Antibody variants against an RCK C-terminal domain-containing protein

The target is an RCK C-terminal domain-containing protein from Nostocales: MALGLTSVKITLNSCHCGMVLTTLQLPEKCLVMGIVRDNLLILASAEPIIWYGDYVLAIALSQALVPALKVALNKKHPIHYSHKECFIKNLTIRQ

The starting antibody Fv, numbered sequentially along its heavy and light chains, is: VH: QVQLVQSGAEVKKPGASVKVSCKASGYTFIFDAIHWVRQAPGQGLEWMGYIFTGIGLTKYHQNFKDRVTMTRDTSISTAYMELSRLRSDDTAVYYCARGDVEDLNLGVMAYWGQGTTVTVSS VL: DIVMSQSPSSLSASVGDRVTITCKSSQSLLYSYNGKNGLAWYQQKPGKSPKLLIYWASTRQSGVPDRFSGSGSGTDFTLTISSLQPEDFATYYCQQAYSGSTFGQGTKLEIK

Structure prediction before any mutation:
């Protein structure tokens, strides 16, 4: 099997915090599958908004792409954001 | 038919480790959580942790996090629980269990293995 | 940890009785995302593995008789057996399935 399944835990300083999961900019031949939040498995088809503490599940078409996928999923701001700031920032951008 | 079949009974001395296996069949192993729950003689159920099998994501109960390791081998649809530095009060029946894929709650334990008795004595 | 307080610890009842077992969590089990509670109920007979009865607080697992029902939300939950049968002699556990898991202490149900 050539596919690379991976996950990244979303921290308060993640660039993805507050974004709709399906809008994430990933490397070519990579796609999101869903989120694990506490005990919930939330599929990408539900278009969830990413919160701190979530595990984002994603897949690369080959194992060679997994490092780039992890870098993209781990993109961080230099300053920690509160969970409210994370949510509000992304709502403001979408307006 | 969903089935979880566990390895056989173990007798161990204090200080040793035990590794219990749980072989799954009848479903796609990579999209669910396998839980480990133990029950000491005459006592209630005690949750030890789970492993989300597709990516190996683990969540351990605080009481076990320093002594338990949960792993899986997706090629043979088998989950493992290893408990180290055994004590006499680790004597229990150890169960593996999994959720129902339709509920999308990783915490629900719809299907259970038969249990593995682990006895820790000098 | 979310603490689960289950009561009573034991009870005796006759065939045909209505039985109620309660469970209280130290914090809310309600997921805001979907409006459902991460709460489950299990039955365990001596020498057997536990059996799931109820999940999402009120959803009956496939194959579980209609006499078993669950209710409650937030921190307070109830398992009801509407007409007790001889095969219902068992120990019953509630479980928070909200974050990791925690079981209640169990309720031993004895048939008179």
């Amino acid at each position: 099997m050539a596919l690379g399944l991976t996950s990244v835990k979303i921290t308060l300083n993640s660039c993805h915090c507050g974004m709709v999961l399906t809008t994430l900019q990933l490397p070519e031949k990579c796609l999101v599958m869903g989120i694990v939040r506490d005990n919930l498995l939330i599929l990408a088809s539900a278009e969830p908004i990413i919160w701190y503490g979530d595990y984002v599940l994603a897949i690369a078409l080959s194992q060679a792409l997994v490092p780039a996928l992890k870098v993209a999923l781990n993109k961080k701001h230099p300053i920690h954001y509160s969970h409210k700031e994370c949510f509000i920032k992304n709502l403001t951008i979408r307006q | 038919q969903v089935q979880l079949v566990q390895s056989g009974a173990e007798v161990k001395k204090p200080g040793a480790s035990v590794k219990v296996s749980c072989k799954a069949s009848g479903y796609t192993f990579i999209f669910d959580a396998i839980h480990w729950v133990r029950q000491a003689p005459g006592q209630g159920l005690e949750w030890m942790g789970y492993i989300f099998t597709g990516i190996g994501l683990t969540k351990y109960h605080q009481n076990f996090k320093d002594r338990v390791t949960m792993t899986r081998d997706t090629s043979i649809s088998t989950a493992y629980m290893e408990l180290s530095r055994l004590r006499s009060d680790d004597t229990a029946v150890y169960y593996c269990a999994r959720g129902d894929v339709e509920d999308l709650n990783l915490g629900v334990m719809a299907y259970w293995g038969q249990g593995t008795t682990v006895t820790v004595s000098s | 940890d979310i603490v689960m307080s289950q009561s009573p610890s034991s009870l005796s009842a006759s065939v045909g009785d209505r039985v109620t077992i309660t469970c209280k969590s130290s914090q809310s089990l309600l997921y805001s995302y979907n409006g459902k509670n991460g709460l489950a109920w299990y039955q365990q007979k001596p020498g057997k593995s536990p059996k799931l009865l109820i999940y999402w607080a009120s959803t009956r697992q496939s194959g579980v008789p209609d006499r078993f029902s669950g209710s409650g939300s937030g921190t307070d939950f109830t398992l009801t057996i509407s007409s007790l049968q001889p095969e219902d002699f068992a120990t019953y556990y509630c479980q928070q399935a909200y974050s990791g898991s925690t079981f209640g202490q169990g309720t031993k149900l004895e048939i008179k």

All structures and effects described here are computed predictions, not measurements.

The first design changes heavy Tyr50 to Ala and light Tyr98 to Gln. Both tyrosines only graze target Asp38 and Asn39. Carrying these substitutions, the antibody is probably a far weaker binder than the starting design, our reference until something improves on it. No reliable pose emerges. The rings may support the surface that receives this target loop, but their roles cannot be separated here.

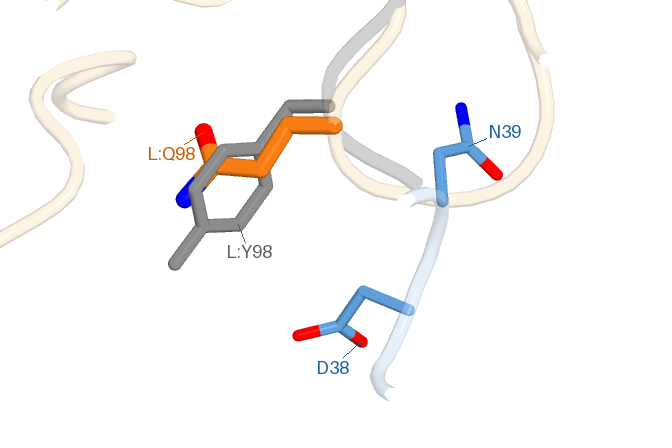
Light Tyr98 to Gln overlaid on the reference pose, with the old side chain gray, the new one orange, and target Asp38 and Asn39 blue. Dashes in these pictures mark polar contacts in a single prediction; a bond that most other predictions lack is treated as absent in the text.

Heavy Ile55, which rests against target Leu5 and Thr6, goes to Tyr. After this substitution, the antibody is expected to show a large loss in affinity. It cannot be placed with confidence, so perhaps the loop, with its present neighbors, cannot seat the ring.

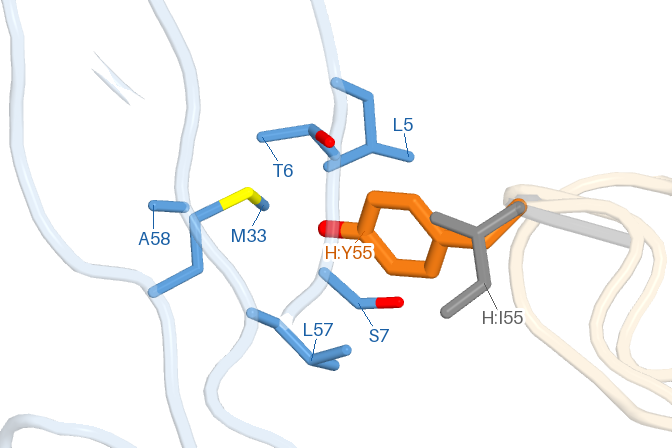
Heavy Ile55 to Tyr overlaid on the reference pose, near target Leu5, Thr6, Ser7 and Leu57.

Heavy Leu104 to Gln alters a residue that both packs against target Leu41 and shares a backbone hydrogen bond with it. The predicted consequence is preserved binding. Gln loses the packing but keeps the bond, suggesting that the main chain matters more here. The reference keeps Leu.

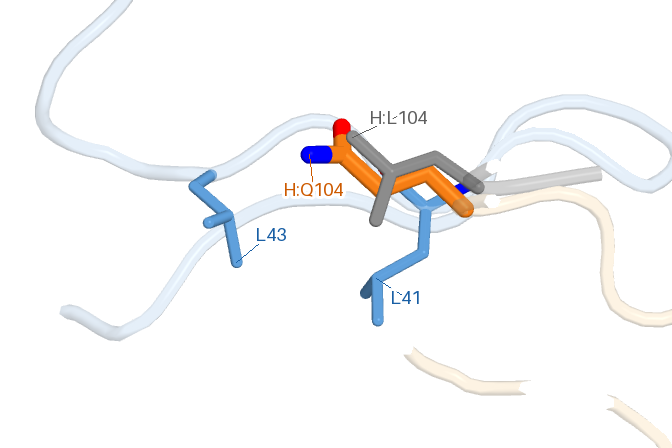
Heavy Leu104 to Gln, with target Leu41 and Leu43.

Heavy Gly107, in marginal contact with target Asn39, becomes Asp. With this change, the antibody probably binds far more weakly than the reference. There is no dependable pose to inspect, but a charged side chain could be hard to accommodate where glycine needs almost no room.

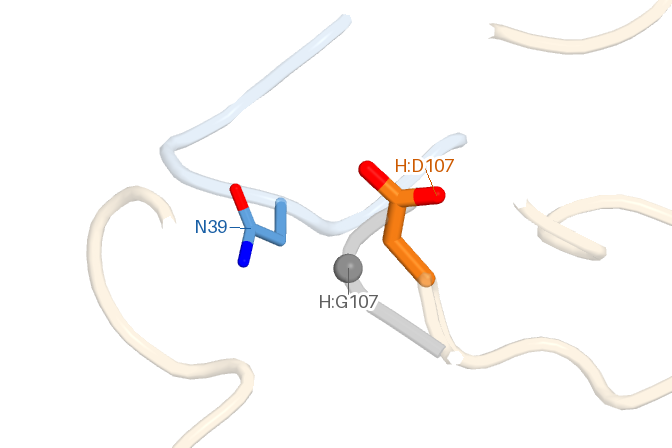
Heavy Gly107 to Asp overlaid on the reference pose, beside target Asn39.

Next come light Tyr98 to Asn and light Gly100 to Thr. The tyrosine brushes target Asp38 and Asn39, and the glycine backbone hydrogen-bonds to that same Asn39. After both, modelled affinity is level with the reference, which stays. The bonds from light positions 100 and 31 to target Asn39 disappear, while heavy Tyr50 and Lys59 form new ones to it, plausibly compensating.

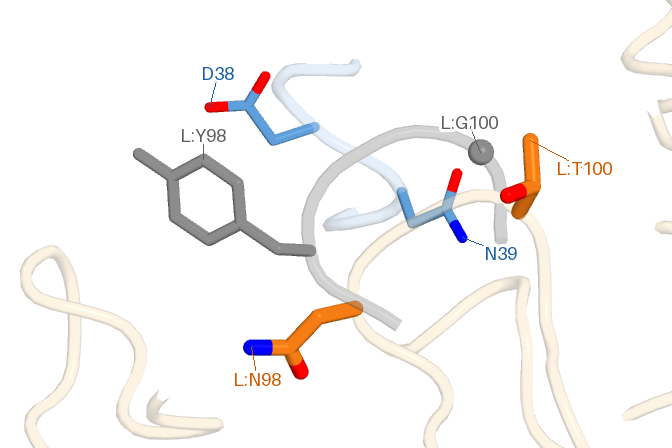
Light Tyr98 to Asn and Gly100 to Thr, with target Asp38 and Asn39.

Heavy Phe52 to Tyr is paired with heavy Leu106 to Ser. The phenylalanine lies on target Leu57, while the leucine contacts target Val36 and Asn39 and bonds to the latter backbone to backbone. The computed consequence is greatly weakened binding, with no settled pose. Both changes add polarity at hydrophobic contacts, and either could be responsible.

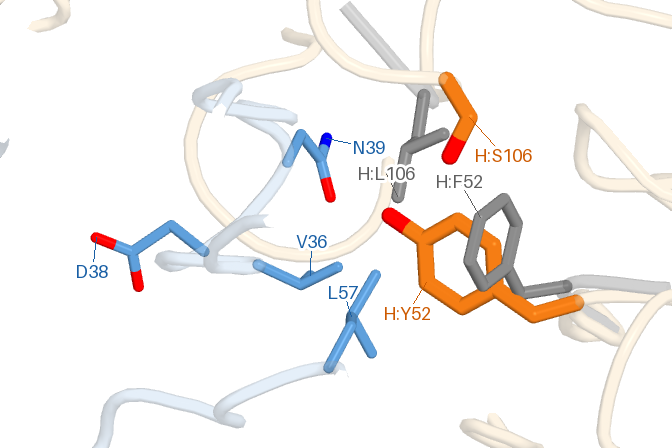
Heavy Phe52 to Tyr and Leu106 to Ser overlaid on the reference pose, with target Val36, Asn39 and Leu57.

Another design combines heavy Ile55 to Val, at the contact with target Leu5 and Thr6, and light Tyr98 to Glu, at the fringe of target Asp38 and Asn39. Carrying both, the antibody is probably a much weaker binder. Its placement is uncertain. Repulsion between the glutamate and target Asp38 is one possibility, though this pair alone cannot establish it.

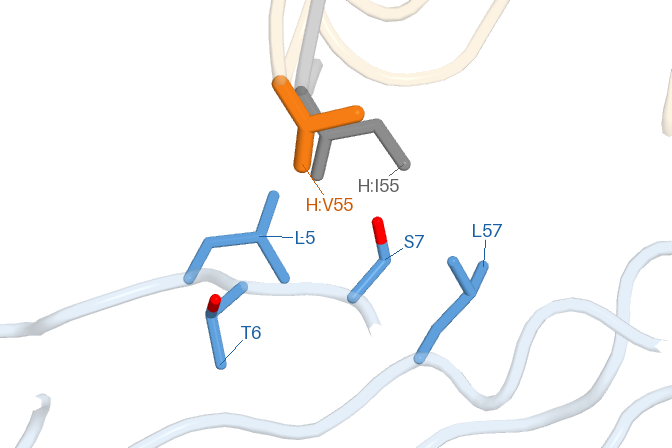
Heavy Ile55 to Val overlaid on the reference pose, with target Leu5, Thr6, Ser7 and Leu57.

Heavy Leu104, the partner of target Leu41, goes to Trp, and light Tyr31 goes to Ile. That tyrosine leans on target Leu40 and hydrogen-bonds to the backbone of target Asn39. After these substitutions, predicted affinity matches the reference, and neither is kept. Trp retains the Leu41 contacts and reaches target Leu43, while Ile loses the tyrosine's bond and most of its packing. Heavy Tyr50 gains bonds to target Asp38 and Asn39, so gains and losses may cancel.

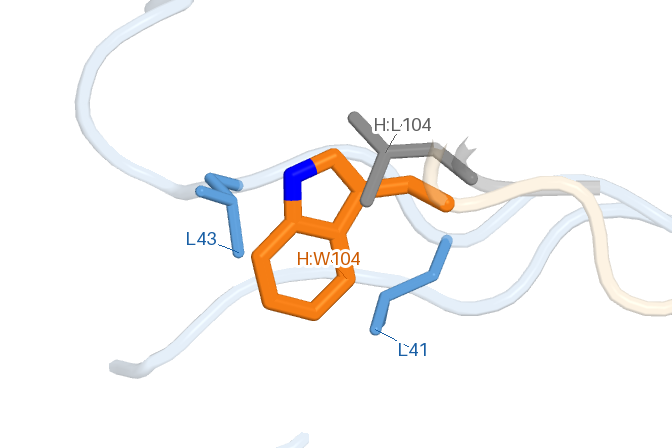
Heavy Leu104 to Trp, with target Leu41 and Leu43.

Heavy Phe31 to Val replaces a ring lying on target Met33, and light Tyr31 to Lys replaces the one at target Asn39 and Leu40. The expected consequence is weakened binding. Val holds no steady contact, whereas Lys lies along target Asp38 and Leu40 and bonds to the Asp38 backbone. Lost aromatic packing may outweigh these contacts, but neither change is tested alone.

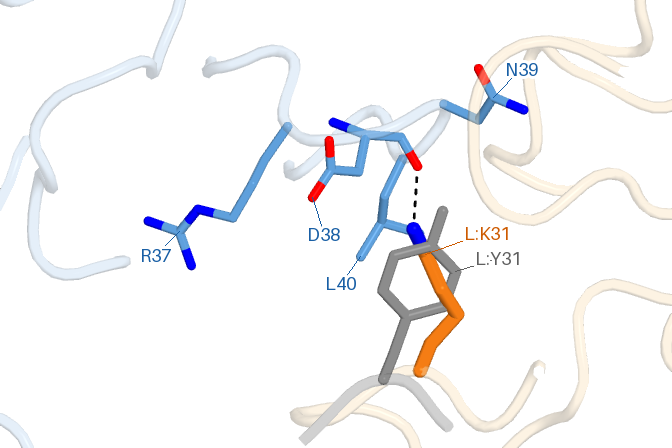
Light Tyr31 to Lys, with target Arg37, Asp38, Asn39 and Leu40.

Light Tyr31 to Val comes with light Tyr33 to Trp. Both tyrosines cover target Leu40, and the second also meets target Ile42. Carrying this pair, the antibody probably binds no differently, and the reference stands. Trp extends to target Ala46 and Pro48, which may make up for Val scarcely reaching Leu40.

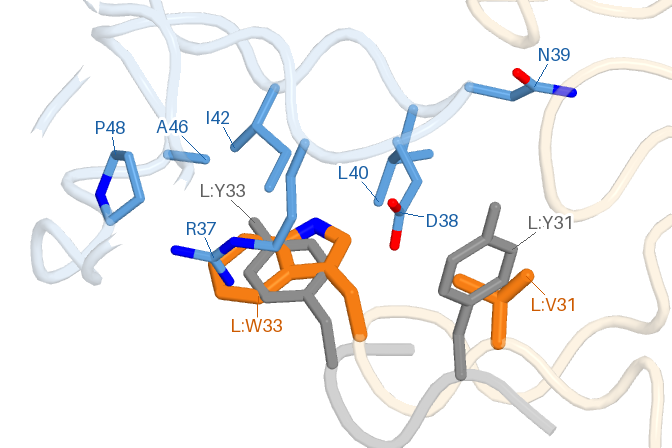
Light Tyr33 to Trp and Tyr31 to Val, with target Leu40, Ile42, Ala46 and Pro48.

Heavy Leu104 to Arg and light Gly100 to Pro alter residues whose backbones bond to target Leu41 and Asn39, respectively. After these changes, a large loss in affinity is predicted, and no convincing complex forms. Proline lacks an amide hydrogen and restricts the loop, while arginine brings charge to a hydrophobic patch. Either might disrupt recognition.

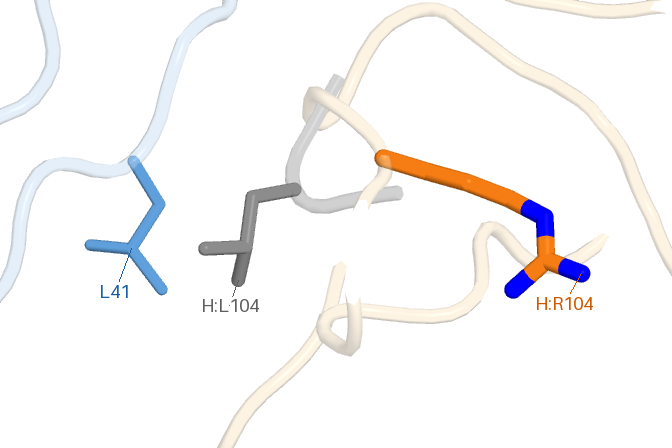
Heavy Leu104 to Arg, with target Leu41.

Heavy Ile55 to Val is now made alone, at the contact with target Leu5 and Thr6. The predicted consequence is strengthened binding, and this design becomes the reference. Val keeps both contacts and adds target Ser7 and Leu57. Heavy Leu57 also reaches target Val36, although heavy Phe31 leaves target Met33. The smaller side chain seems to let the loop settle differently on the strands. This also implicates light Glu98 in the earlier pairing with Val.

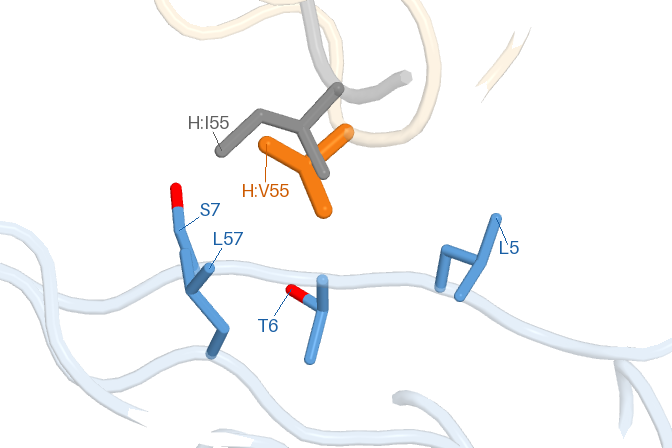
Heavy Ile55 to Val, with target Leu5, Thr6, Ser7 and Leu57.

Heavy Val55, on target Leu5, Thr6, Ser7 and Leu57, returns to Ile, while light Trp56, on target Leu40, becomes Phe. Carrying these, the antibody is probably a weaker binder than the new reference. Ile loses target Ser7, and Phe makes no lasting contact. The reversal could explain the decline by itself, so the cost of losing Trp is unclear.

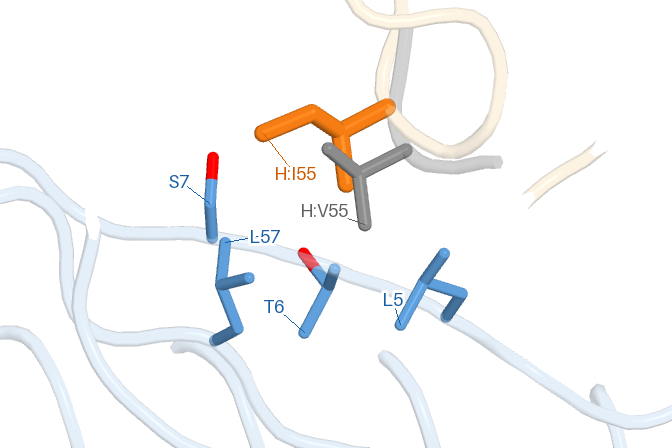
Heavy Val55 to Ile, with target Leu5, Thr6, Ser7 and Leu57.

Heavy Phe29, which has no steady target contact, goes to Ser, and heavy Gly54, just touching target Leu5, goes to Phe. After both, the antibody is expected to gain affinity, and it becomes the reference. The new ring lies across target Leu5, Met33, Leu57 and Ile59, and heavy Phe31 picks up target Leu41. Covering this hydrophobic patch is the likely benefit, although heavy Ser29, still out of contact, could contribute indirectly.

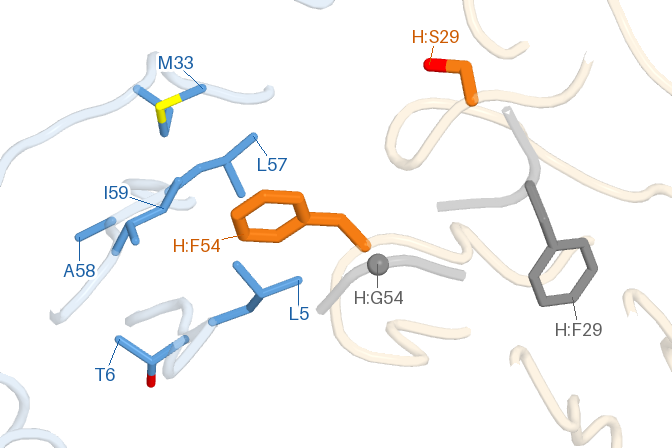
Heavy Gly54 to Phe and Phe29 to Ser, with target Leu5, Met33, Leu57 and Ile59.

Heavy Val55 to Tyr is combined with heavy Gly99 to Pro. The valine now touches target Leu5, Thr6 and Ser7, and the glycine has no stable target partner. The computed consequence is strengthened binding, so both enter the reference. Tyr keeps those contacts, adds target Leu57 and hydrogen-bonds to the backbone of target Ala58. Pro stays off the target but may stiffen its loop. Since Tyr at this position fares badly in the starting design, its fit presumably depends on heavy Phe54, Ser29 or Pro99.

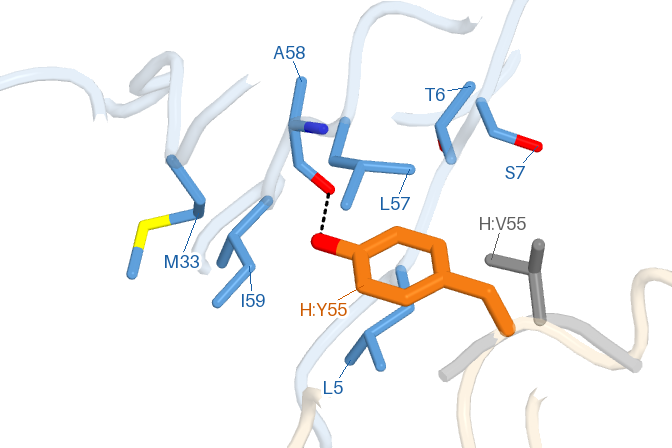
Heavy Val55 to Tyr, with target Leu5, Thr6, Ser7, Leu57 and Ala58.

Light Tyr31, now engaging target Asp38, Asn39 and Leu40, becomes Thr, and light Tyr33, over target Leu40 and Ile42, becomes Met. With this pair, the antibody probably binds far more weakly than the reference. Met preserves its predecessor's contacts, but Thr only skims Leu40 and loses the hydrogen bond. That points toward light position 31 without isolating it.

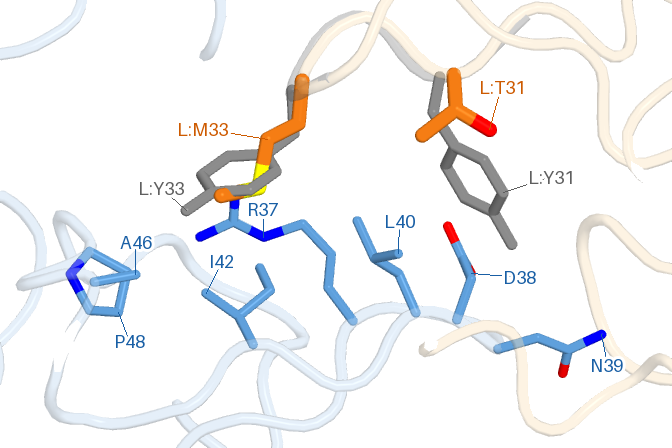
Light Tyr33 to Met and Tyr31 to Thr, with target Asp38, Asn39, Leu40 and Ile42.

Heavy Asn105 to Ser changes a glancing contact with target Asn39, and light Tyr31 to Leu replaces the ring spanning target Asp38 to Leu40. After these substitutions, predicted affinity falls steeply. Ser remains peripheral, and Leu holds only target Leu40. Heavy Phe31 and Leu104 also lose packing, suggesting a shift that spreads across the interface.

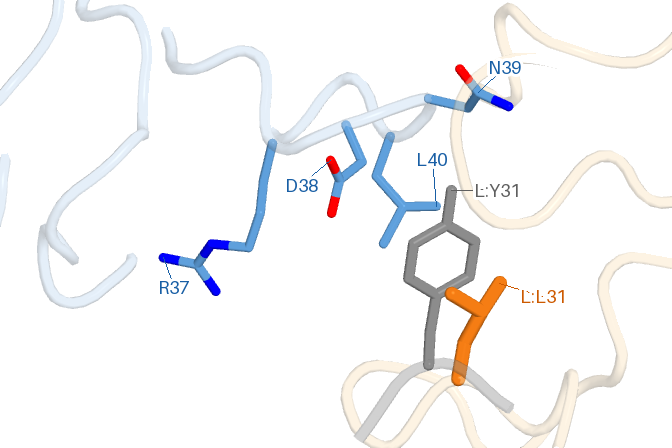
Light Tyr31 to Leu, with target Arg37, Asp38, Asn39 and Leu40.

Heavy Tyr55 to Phe removes the hydroxyl from the residue bonded to target Ala58, while heavy Gly107 to Tyr enlarges one that hardly meets target Asn39. The modelled consequence is greatly weakened binding. Phe loses the bond and target Ser7, though it gains target Met33. The new Tyr presses on target Asn39, whose backbone bonds to light Tyr31 and Tyr98 vanish. Crowding there and the missing hydroxyl may both contribute.

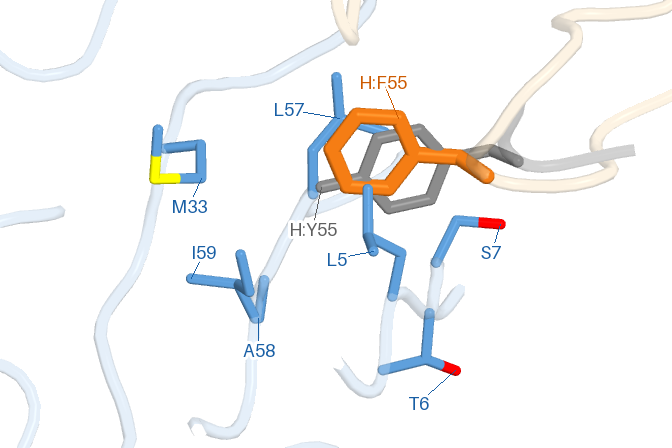
Heavy Tyr55 to Phe, with target Leu5, Ser7, Met33, Leu57 and Ala58.

The best design overall carries heavy Phe29 to Ser, Gly54 to Phe, Ile55 to Tyr and Gly99 to Pro, with the light chain unchanged. Its interface is confidently modelled, and it is predicted to bind far better than the start.

Its sequence is: VH: QVQLVQSGAEVKKPGASVKVSCKASGYTSIFDAIHWVRQAPGQGLEWMGYIFTFYGLTKYHQNFKDRVTMTRDTSISTAYMELSRLRSDDTAVYYCARPDVEDLNLGVMAYWGQGTTVTVSS VL: DIVMSQSPSSLSASVGDRVTITCKSSQSLLYSYNGKNGLAWYQQKPGKSPKLLIYWASTRQSGVPDRFSGSGSGTDFTLTISSLQPEDFATYYCQQAYSGSTFGQGTKLEIK

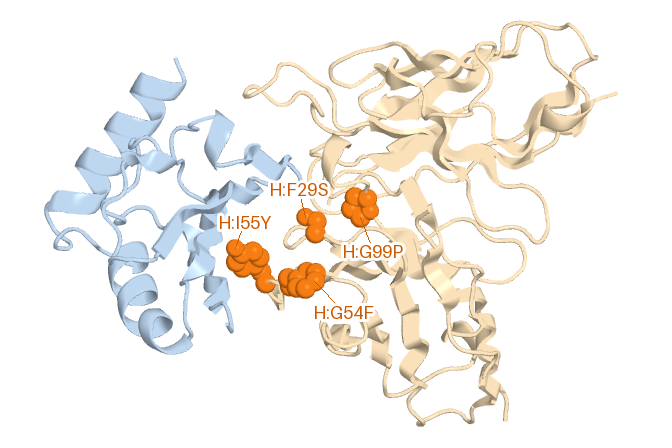
The whole final complex, with the target pale blue, the antibody pale orange, and side chains that differ from the start as orange spheres.

The predictions favor a binder that covers the target's hydrophobic strands with aromatic and aliphatic side chains. Heavy Phe31, Phe52 and Leu106 do this around target Met33, Val36, Leu41 and Leu57. Heavy positions 54 and 55 are best considered together: Val is preferred at 55 beside Gly54, whereas Tyr, with its bond to target Ala58, is favored in the company of heavy Phe54, Ser29 and Pro99. Heavy position 104 supplies a backbone bond to target Leu41 and accepts Leu, Gln or, in a paired change, Trp.

They also favor an undisturbed hold on target Asn39, through the backbones of heavy Leu106 and light Ala97, Tyr98 and Gly100, with light Tyr31, Tyr33 and Trp56 around target Leu40. Light Tyr31 is best kept, since designs replacing it at most break even, and then only with added contacts elsewhere. The changes to avoid, mostly judged from paired substitutions, are bulk or charge at heavy 107, a small polar residue at heavy 106, an acid at light 98 and proline at light 100.